Scientist: What is the target, and where does the binder sit?

Colleague: It is bacterial uL23, a protein of the large ribosomal subunit. An antibody Fv is modelled against a patch of loops bordered by helix and strand residues. All the structures and binding outcomes here are predicted rather than measured.

Scientist: The target sequence is: MHPLEVLRRPVVTEKSVLMAEEGKYVFQTHPNANKMQIKEAVTQAFEVTVLKVNTLTMPGKRRRSRQRGGWESRSKAWKKAIVTLAPGERIELFESP

The starting Fv, numbered sequentially along each chain, is: VH: EVQLVESGGGLIQPGGSLRLSCVVSGFTVSRYNISWIRQAPGKGLEWVSVIDADGKLAYADSVKGRFTISRDSSQNTLYLQMNSLRAEDTAVYYCARWKSAKSAWGQGTLVTVSS VL: DIQMTQSPSPLSASVGDRVTITCQASQDIGTALNWYQQKPGKAPKLLIHDASKLKAGVPSRFSGSGSGTDFTFTISSLQPEDIATYYCQQLYSRHRTFGGGTKVEIK

This is the structural model for those sequences.
Amino acid sequence: MHPLEVLRRPVVTEKSVLMAEEGKYVFQTHPNANKMQIKEAVTQAFEVTVLKVNTLTMPGKRRRSRQRGGWESRSKAWKKAIVTLAPGERIELFESP
Amino acid sequence: EVQLVESGGGLIQPGGSLRLSCVVSGFTVSRYNISWIRQAPGKGLEWVSVIDADGKLAYADSVKGRFTISRDSSQNTLYLQMNSLRAEDTAVYYCARWKSAKSAWGQGTLVTVSS
Amino acid sequence: DIQMTQSPSPLSASVGDRVTITCQASQDIGTALNWYQQKPGKAPKLLIHDASKLKAGVPSRFSGSGSGTDFTFTISSLQPEDIATYYCQQLYSRHRTFGGGTKVEIK
């Protein structure tokens, strides 16, 4: 799998921003990416020391039909990765001038 | 170009104090983990202290309570205040920055503690 | 503190020999380990990061392997310019401790 295909986007929520204070960063990754591929991609992209990668396969979110009745639709499943960095290392996900 | 330049070393009596400086260029001192490492004559490398990007500090047990690491972002400078110096603190002191595949070291400054 | 134990120290070898240095951590550090070369009177130079990744511009005769607690650094064919002291360093904790060093000499 090409390294550029491994990391899709950072997951930015109130919870994930708080986790960054503990050196933990959350990404959406390619569903077929394994922990080693994710570690390599983060290390290469951000030039940081990765201690640990935890992955979860997230089910698609259920959506309500807003104007039409019927069954809830489910968005595509995706893989969530929580990447733990060595103490004091950071990834700048929010540009700070 | 990344550079680190140490200064402030010299000859001091036991119990004395010195402040080491590390002037950095090519990066902002407050954005990286920067450490002091020392090497006694003929000995190996010993990690001494770090200040990380979040401002958190750590010290080797051998220097805790006597040495203080700090930085001044306006001068882009890292400091090591060394108090209550002992003969075993005699060493070349390096400042160093780490970023995964990259390390940058200064040339070192010699501190000699001798009566 | 995480203790890093290097062996052998010192090491004598002939030009062209395969040289192997080991480093053992007192706890699991994953792959958070660097290898440095230091020549007399000079600051250490990074050769290998993340246990096995060669820094750009470092000759391919240098390599590293291992994870967890046991790590190996290898020079596949020792050259005269490789005479130096080699150190491992863990990056797992904020206390980024070094191994004791291995001085490599020509026999």
């Amino acid at each position: 799998m090409h390294p550029l295909e491994v990391l899709r986007r950072p997951v930015v929520t109130e919870k994930s921003v708080l986790m960054a204070e503990e050196g933990k960063y959350v990404f959406q990754t390619h569903p077929n990416a394994n922990k080693m591929q994710i570690k390599e991609a983060v290390t290469q992209a951000f030039e940081v020391t990765v201690l640990k990668v935890n992955t979860l396969t997230m089910p698609g979110k259920r959506r309500r039909s807003r104007q039409r009745g019927g069954w809830e639709s489910r968005s595509k499943a995706w893989k969530k990765a929580i990447v733990t960095l060595a103490p004091g290392e950071r990834i700048e996900l929010f540009e700070s001038p | 170009e990344v550079q680190l330049v140490e200064s402030g070393g010299g000859l001091i009596q036991p119990g004395g104090s010195l402040r080491l400086s590390c002037v950095v260029s090519g990066f902002t001192v407050s954005r990286y983990n920067i450490s002091w490492i020392r090497q006694a004559p003929g000995k190996g490398l010993e990690w001494v202290s770090v200040i990380d990007a979040d401002g958190k500090l750590a010290y080797a047990d051998s220097v805790k309570g006597r040495f203080t690491i700090s930085r001044d972002s306006s001068q882009n400078t890292l400091y090591l205040q060394m108090n209550s110096l002992r003969a075993e603190d005699t060493a070349v002191y390096y400042c160093a920055r780490w970023k995964s595949a990259k390390s940058a070291w200064g040339q070192g400054t010699l501190v000699t503690v001798s009566s | 503190d995480i203790q890093m134990t290097q062996s052998p120290s010192p090491l004598s070898a002939s030009v062209g020999d395969r040289v192997t240095i080991t480093c053992q951590a007192s706890q699991d550090i994953g792959t958070a380990l660097n290898w440095y070369q230091q020549k007399p009177g000079k600051a250490p130079k990074l050769l290998i990061h993340d246990a096995s990744k060669l820094k750009a511009g470092v000759p391919s005769r240098f390599s590293g392997s291992g994870s967890g607690t046991d790590f190996t650094f290898t020079i596949s064919s020792l050259q005269p310019e490789d005479i130096a002291t080699y150190y491992c360093q863990q990056l797992y904790s904020r206390h980024r401790t070094f191994g004791g060093g291995t001085k490599v000499e020509i026999k």

I'll mark binder residues VH or VL and leave target residues unmarked. What does VH N33M do?

Colleague: The CDR-H1 asparagine hydrogen-bonds to the P87 backbone and rests against G88. The variant ranks higher and becomes the parent, the design that further substitutions build on. Methionine lies against both residues, suggesting that nonpolar coverage suits this loop, even though contacts elsewhere disappear, including the VH S100 bond to V48 and the VL D50 salt bridge to K39.

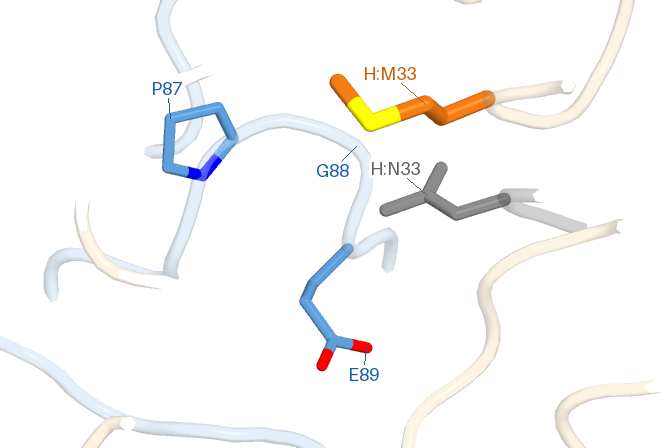
VH N33M is shown with the old side chain gray, the new one orange, and target P87, G88 and E89 blue. Dashes in these pictures mark polar contacts in a single prediction; only those that persist from model to model count as bonds in the text.

Scientist: What about VH K99R/VL R96F?

Colleague: The CDR-H3 lysine grazes E47, E89 and R90, while the CDR-L3 arginine hydrogen-bonds to the P87 backbone. The pair is predicted to be tolerated, without a gain, so the parent stays. The new arginine bonds to the R90 backbone and phenylalanine leans on P87, while VH K102 loses its salt bridge to E47. Gains and losses may cancel.

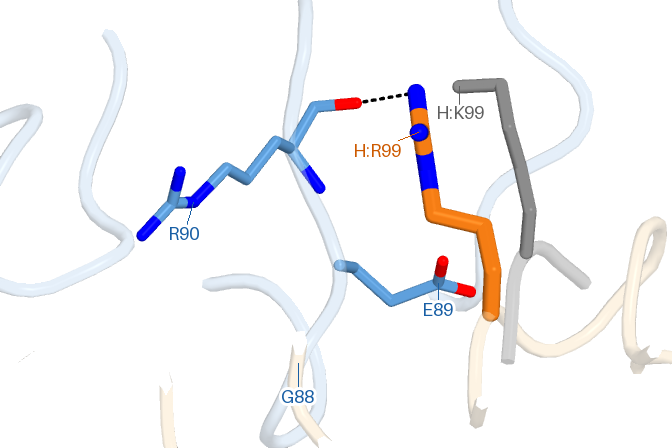
VH K99R appears beside target G88, E89 and R90.

Scientist: And VL L91M?

Colleague: This CDR-L3 leucine only brushes A86 and P87. The variant ranks level with the parent and is not kept. Methionine adds a faint contact with E89, and VL R94 settles against P87. One loosely engaged hydrophobic side chain probably serves much like the other.

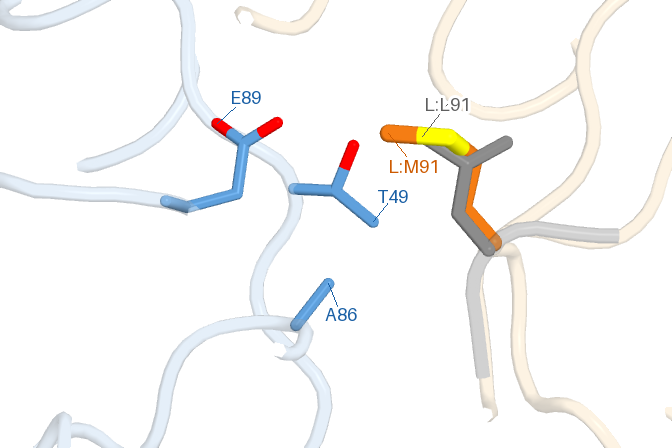
VL L91M is shown with target T49, A86 and E89.

Scientist: How does VH K99V/VL G30L fare?

Colleague: The lysine has only those glancing contacts, and the CDR-L1 glycine has no consistent partner. This variant ranks far higher and becomes the parent. Leucine meets L51, while valine skims G88 and E89. VH Y32 now lies against R90, and VH A101 and framework VL H49 against E47, although the VH K102 salt bridge goes. A new hydrophobic contact and a shorter CDR-H3 side chain may improve the seating, but neither substitution can be credited alone.

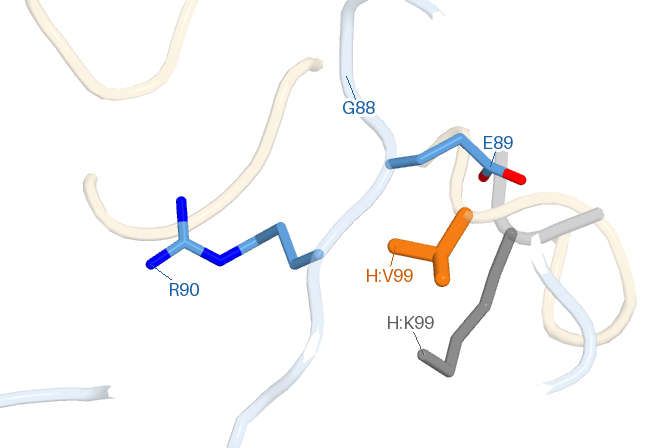
VH K99V is drawn near target G88, E89 and R90.

Scientist: What happens with VH S100H?

Colleague: The CDR-H3 serine hydrogen-bonds to E89 through its own backbone. Histidine is predicted to be damaging, so serine stays. The ring sits against T43, and the E89 bond disappears, along with the VH Y32 bond to E92 and a VH R31 salt bridge to E95. The extra bulk probably displaces the loop.

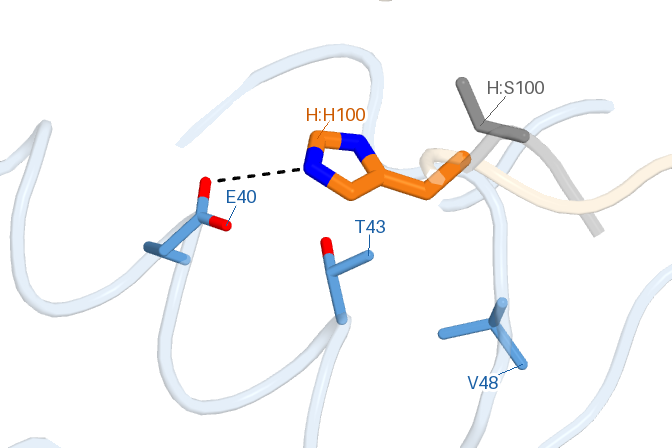
VH S100H is shown near target E40, T43 and V48, with the old binder overlaid on the new pose.

Scientist: And VL L30Q?

Colleague: The leucine rests on L51. Glutamine is predicted to be tolerated, ranking about the same, and the parent keeps leucine. Glutamine still lies against L51 and adds a hydrogen bond to its backbone, which may offset its lower hydrophobicity.

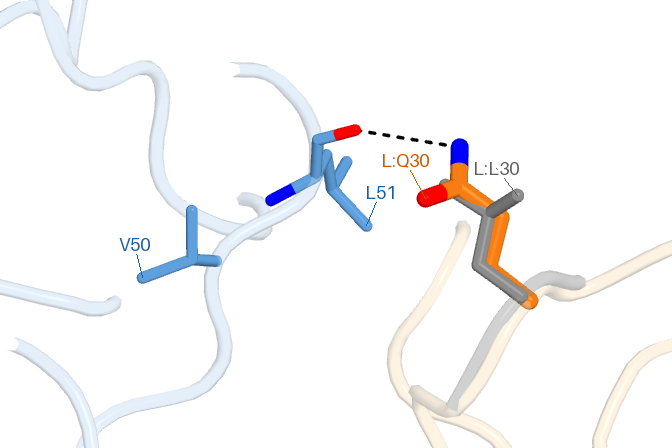
VL L30Q appears with target V50 and L51.

Scientist: What does VL L30W/T31Y do?

Colleague: Beside that leucine on L51, the threonine hydrogen-bonds to K39. The variant ranks far lower and is dropped. Tryptophan spreads over K39, V50, L51 and K52, and tyrosine touches M36 and K39 without the hydrogen bond. Meanwhile VH Y32 loses R90 and E92, and VH A101 loses E47. The two large rings may gain their contacts at the expense of the VH fit.

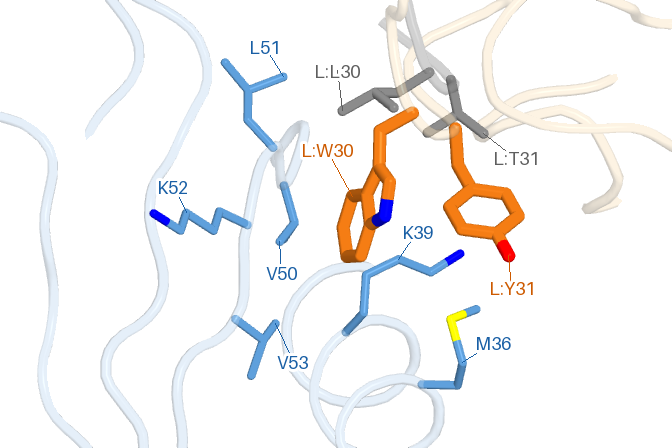
VL L30W/T31Y is drawn with target M36, K39 and V50 through V53.

Scientist: How about VL L91V/R96S?

Colleague: In this parent the leucine nestles against A86 and E89, and the arginine bonds to the P87 backbone. Together the substitutions are predicted to be damaging, and the parent stands. Valine scarcely reaches A86 and P87, and serine has no lasting contact. Shortening both side chains likely loosens CDR-L3's hold on this target loop.

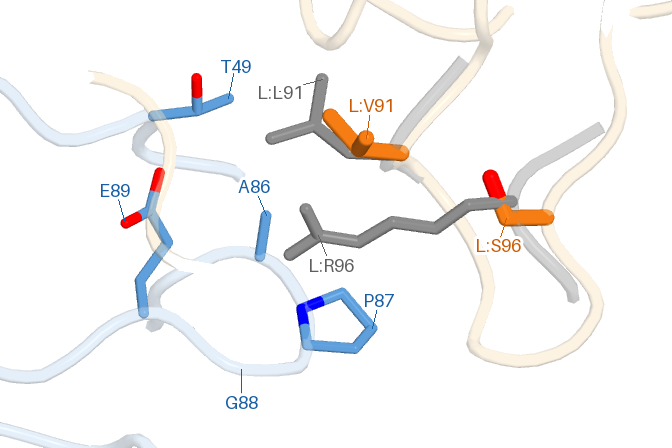
VL L91V/R96S is shown beside target T49 and A86 through E89.

Scientist: And VH Y32F/VL T31R?

Colleague: The CDR-H1 tyrosine lies on R90 and bonds to E92, while the threonine bonds to K39. This pair ranks lower and is set aside. The Fv shifts, putting phenylalanine against E47, leaving arginine without a steady partner and bringing CDR-H2 onto G88 and R90. Losing the two hydrogen bonds may release the earlier pose, though their effects are not separated.

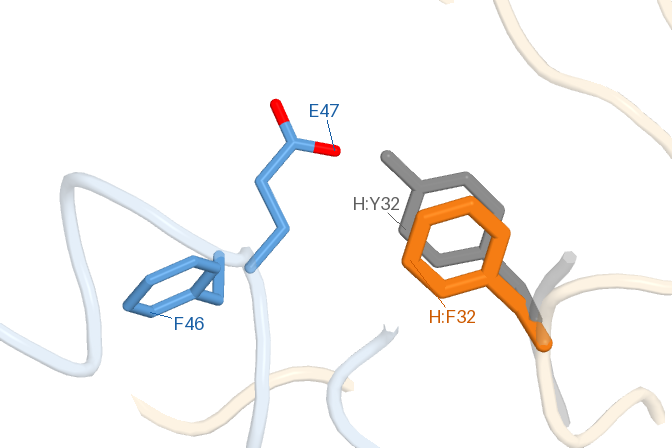
VH Y32F appears near target F46 and E47, with the old binder overlaid on the new pose.

Scientist: What comes of VH S100G/A101F?

Colleague: The serine makes its backbone bond to E89, and the neighboring alanine touches E47. The variant is predicted to be damaging and is not adopted. Glycine hardly contacts T43, phenylalanine reaches Q44, and the pose moves, with CDR-H2 replacing CDR-H1 at R90. Glycine's flexibility, phenylalanine's bulk or both could be responsible.

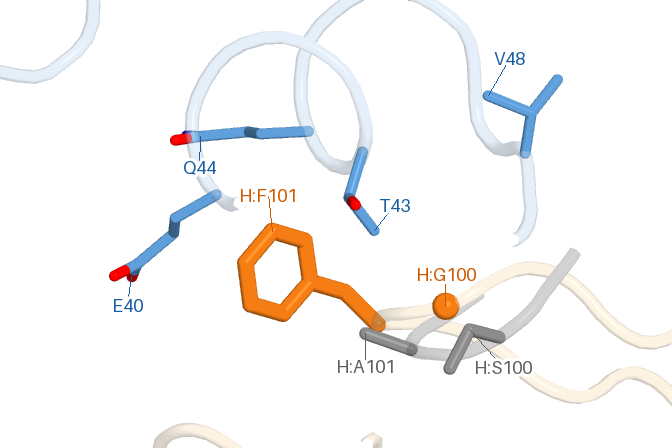
VH S100G/A101F is shown near target T43, Q44 and V48, with the old binder overlaid on the new pose.

Scientist: What about VH S100L?

Colleague: It replaces the same serine bonded to E89. Leucine ranks far lower, leaving the parent unchanged. It lies against T49, the E89 bond is gone, and the binder shifts so that VH R31 and VH Y32 let go of R90. The parent's pose seems to lack room for a larger side chain here.

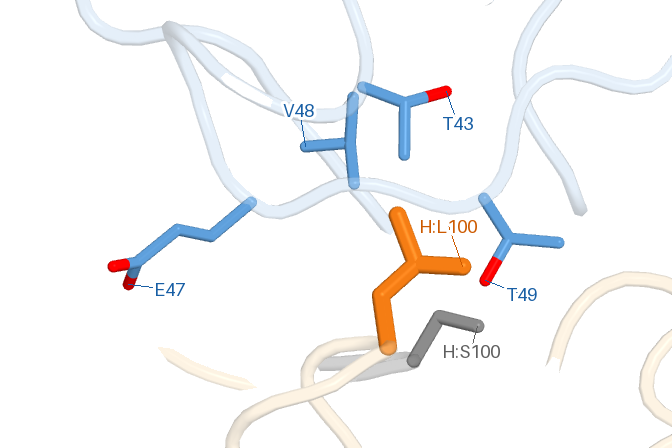
VH S100L is drawn near target T43, V48 and T49, with the old binder overlaid on the new pose.

Scientist: How does VL L30E/R94V turn out?

Colleague: The leucine contacts L51, and the CDR-L3 arginine contacts P87. The combination is predicted to be severely damaging and is discarded. Valine keeps the P87 contact, but glutamate only grazes L51. VL D50 also loses its packing against T49, and VL L91 against A86. Unlike neutral glutamine, a charged glutamate may be costly to bury beside L51, though the valine could contribute too.

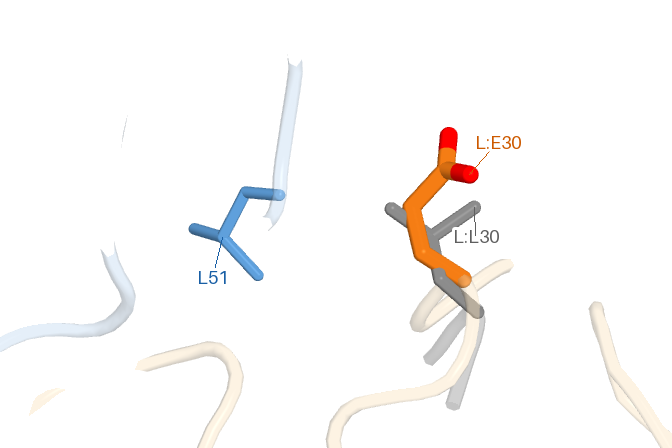
VL L30E appears beside target L51.

Scientist: And VL D50N?

Colleague: This CDR-L2 aspartate sits against T43 and T49 and hydrogen-bonds to T49. The variant ranks far lower, so aspartate remains. Asparagine touches both threonines but lacks the bond, and VL L91 slips off A86. Since the two side chains are nearly the same size, the carboxylate's charge and strength as an acceptor probably matter.

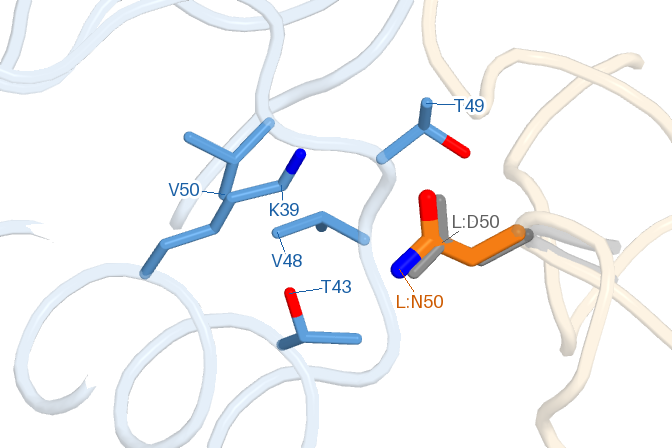
VL D50N is shown with target K39, T43 and T49.

Scientist: What does VH S100Y do?

Colleague: The starting point is the serine's backbone bond to E89. Tyrosine is predicted to be strongly damaging and is not retained. Its ring meets T43 and V48, the bond vanishes, and the pose shifts, taking VH R31 away from R90 and E95. A new salt bridge from VH D54 to R90 does not make up for that. As with histidine and leucine, size is the likely problem.

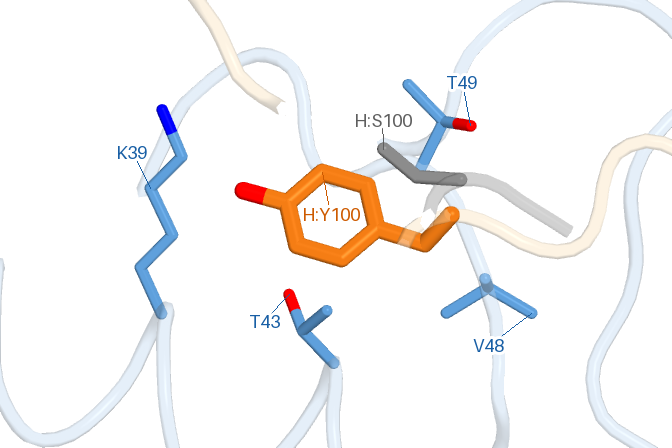
VH S100Y appears near target T43, V48 and T49, with the old binder overlaid on the new pose.

Scientist: And VH W98L/VL L91I?

Colleague: The CDR-H3 tryptophan just brushes G88 and E89, while the VL leucine rests against A86 and E89. The pair is predicted to be advantageous and becomes the parent. VH L98 has no steady target contact, and isoleucine keeps A86. VH V99 now presses against E89, and VH S100 touches V48 and bonds to T49, although VL D50 leaves T43. Removing the large ring may let CDR-H3 settle closer, but the isoleucine's share is unresolved.

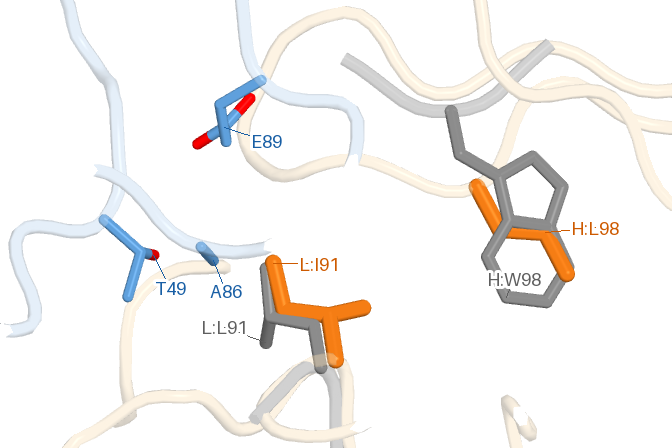
VH W98L/VL L91I is drawn with target T49, A86 and E89.

Scientist: Which design is best overall?

Colleague: That last one, carrying VH N33M/W98L/K99V and VL G30L/L91I. It ranks far higher than the start, and its interface is predicted with confidence. Its sequence is: VH: EVQLVESGGGLIQPGGSLRLSCVVSGFTVSRYMISWIRQAPGKGLEWVSVIDADGKLAYADSVKGRFTISRDSSQNTLYLQMNSLRAEDTAVYYCARLVSAKSAWGQGTLVTVSS VL: DIQMTQSPSPLSASVGDRVTITCQASQDILTALNWYQQKPGKAPKLLIHDASKLKAGVPSRFSGSGSGTDFTFTISSLQPEDIATYYCQQIYSRHRTFGGGTKVEIK

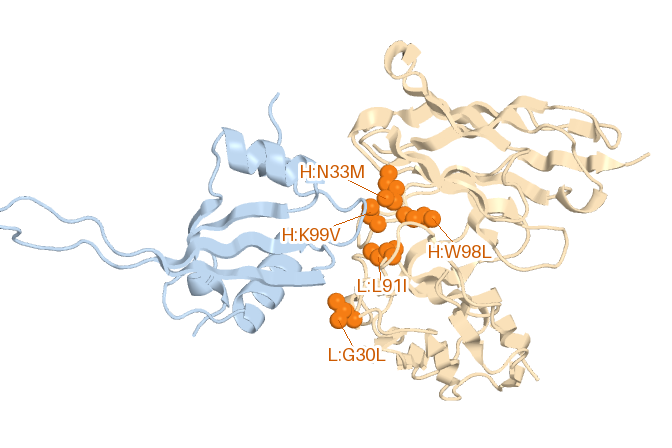
The final complex shows the target in pale blue and the binder in pale orange, with side chains that differ from the start as orange spheres.

Scientist: So what does this target want from a binder?

Colleague: The predictions favor medium-sized nonpolar side chains along the A86 to E89 loop: methionine at VH 33 on P87 and G88, valine at VH 99 on E89, and isoleucine at VL 91 on A86, alongside leucine at VH 98. Of these, only the methionine's benefit is seen in isolation. L51 is covered by VL Y92 and an uncharged residue at VL 30, where leucine and glutamine do about equally well.

They also favor keeping the polar anchors, most clearly VL D50 bonded to T49 and the small VH S100 bonded to T49 and E89. Around these, VH Y32 bonds to E92, VH R31 to R90 and VL R96 to the P87 backbone, while VL K53 pairs with E40, and VH A101 and VL H49 flank E47.

They disfavor bulk at VH 100 and an amide at VL 50. On the evidence of paired substitutions, they also disfavor large rings at VL 30 and 31, negative charge beside L51, and shortening VL 91 and 96 together. Variants that gain contacts while pulling CDR-H1 off R90 consistently rank lower.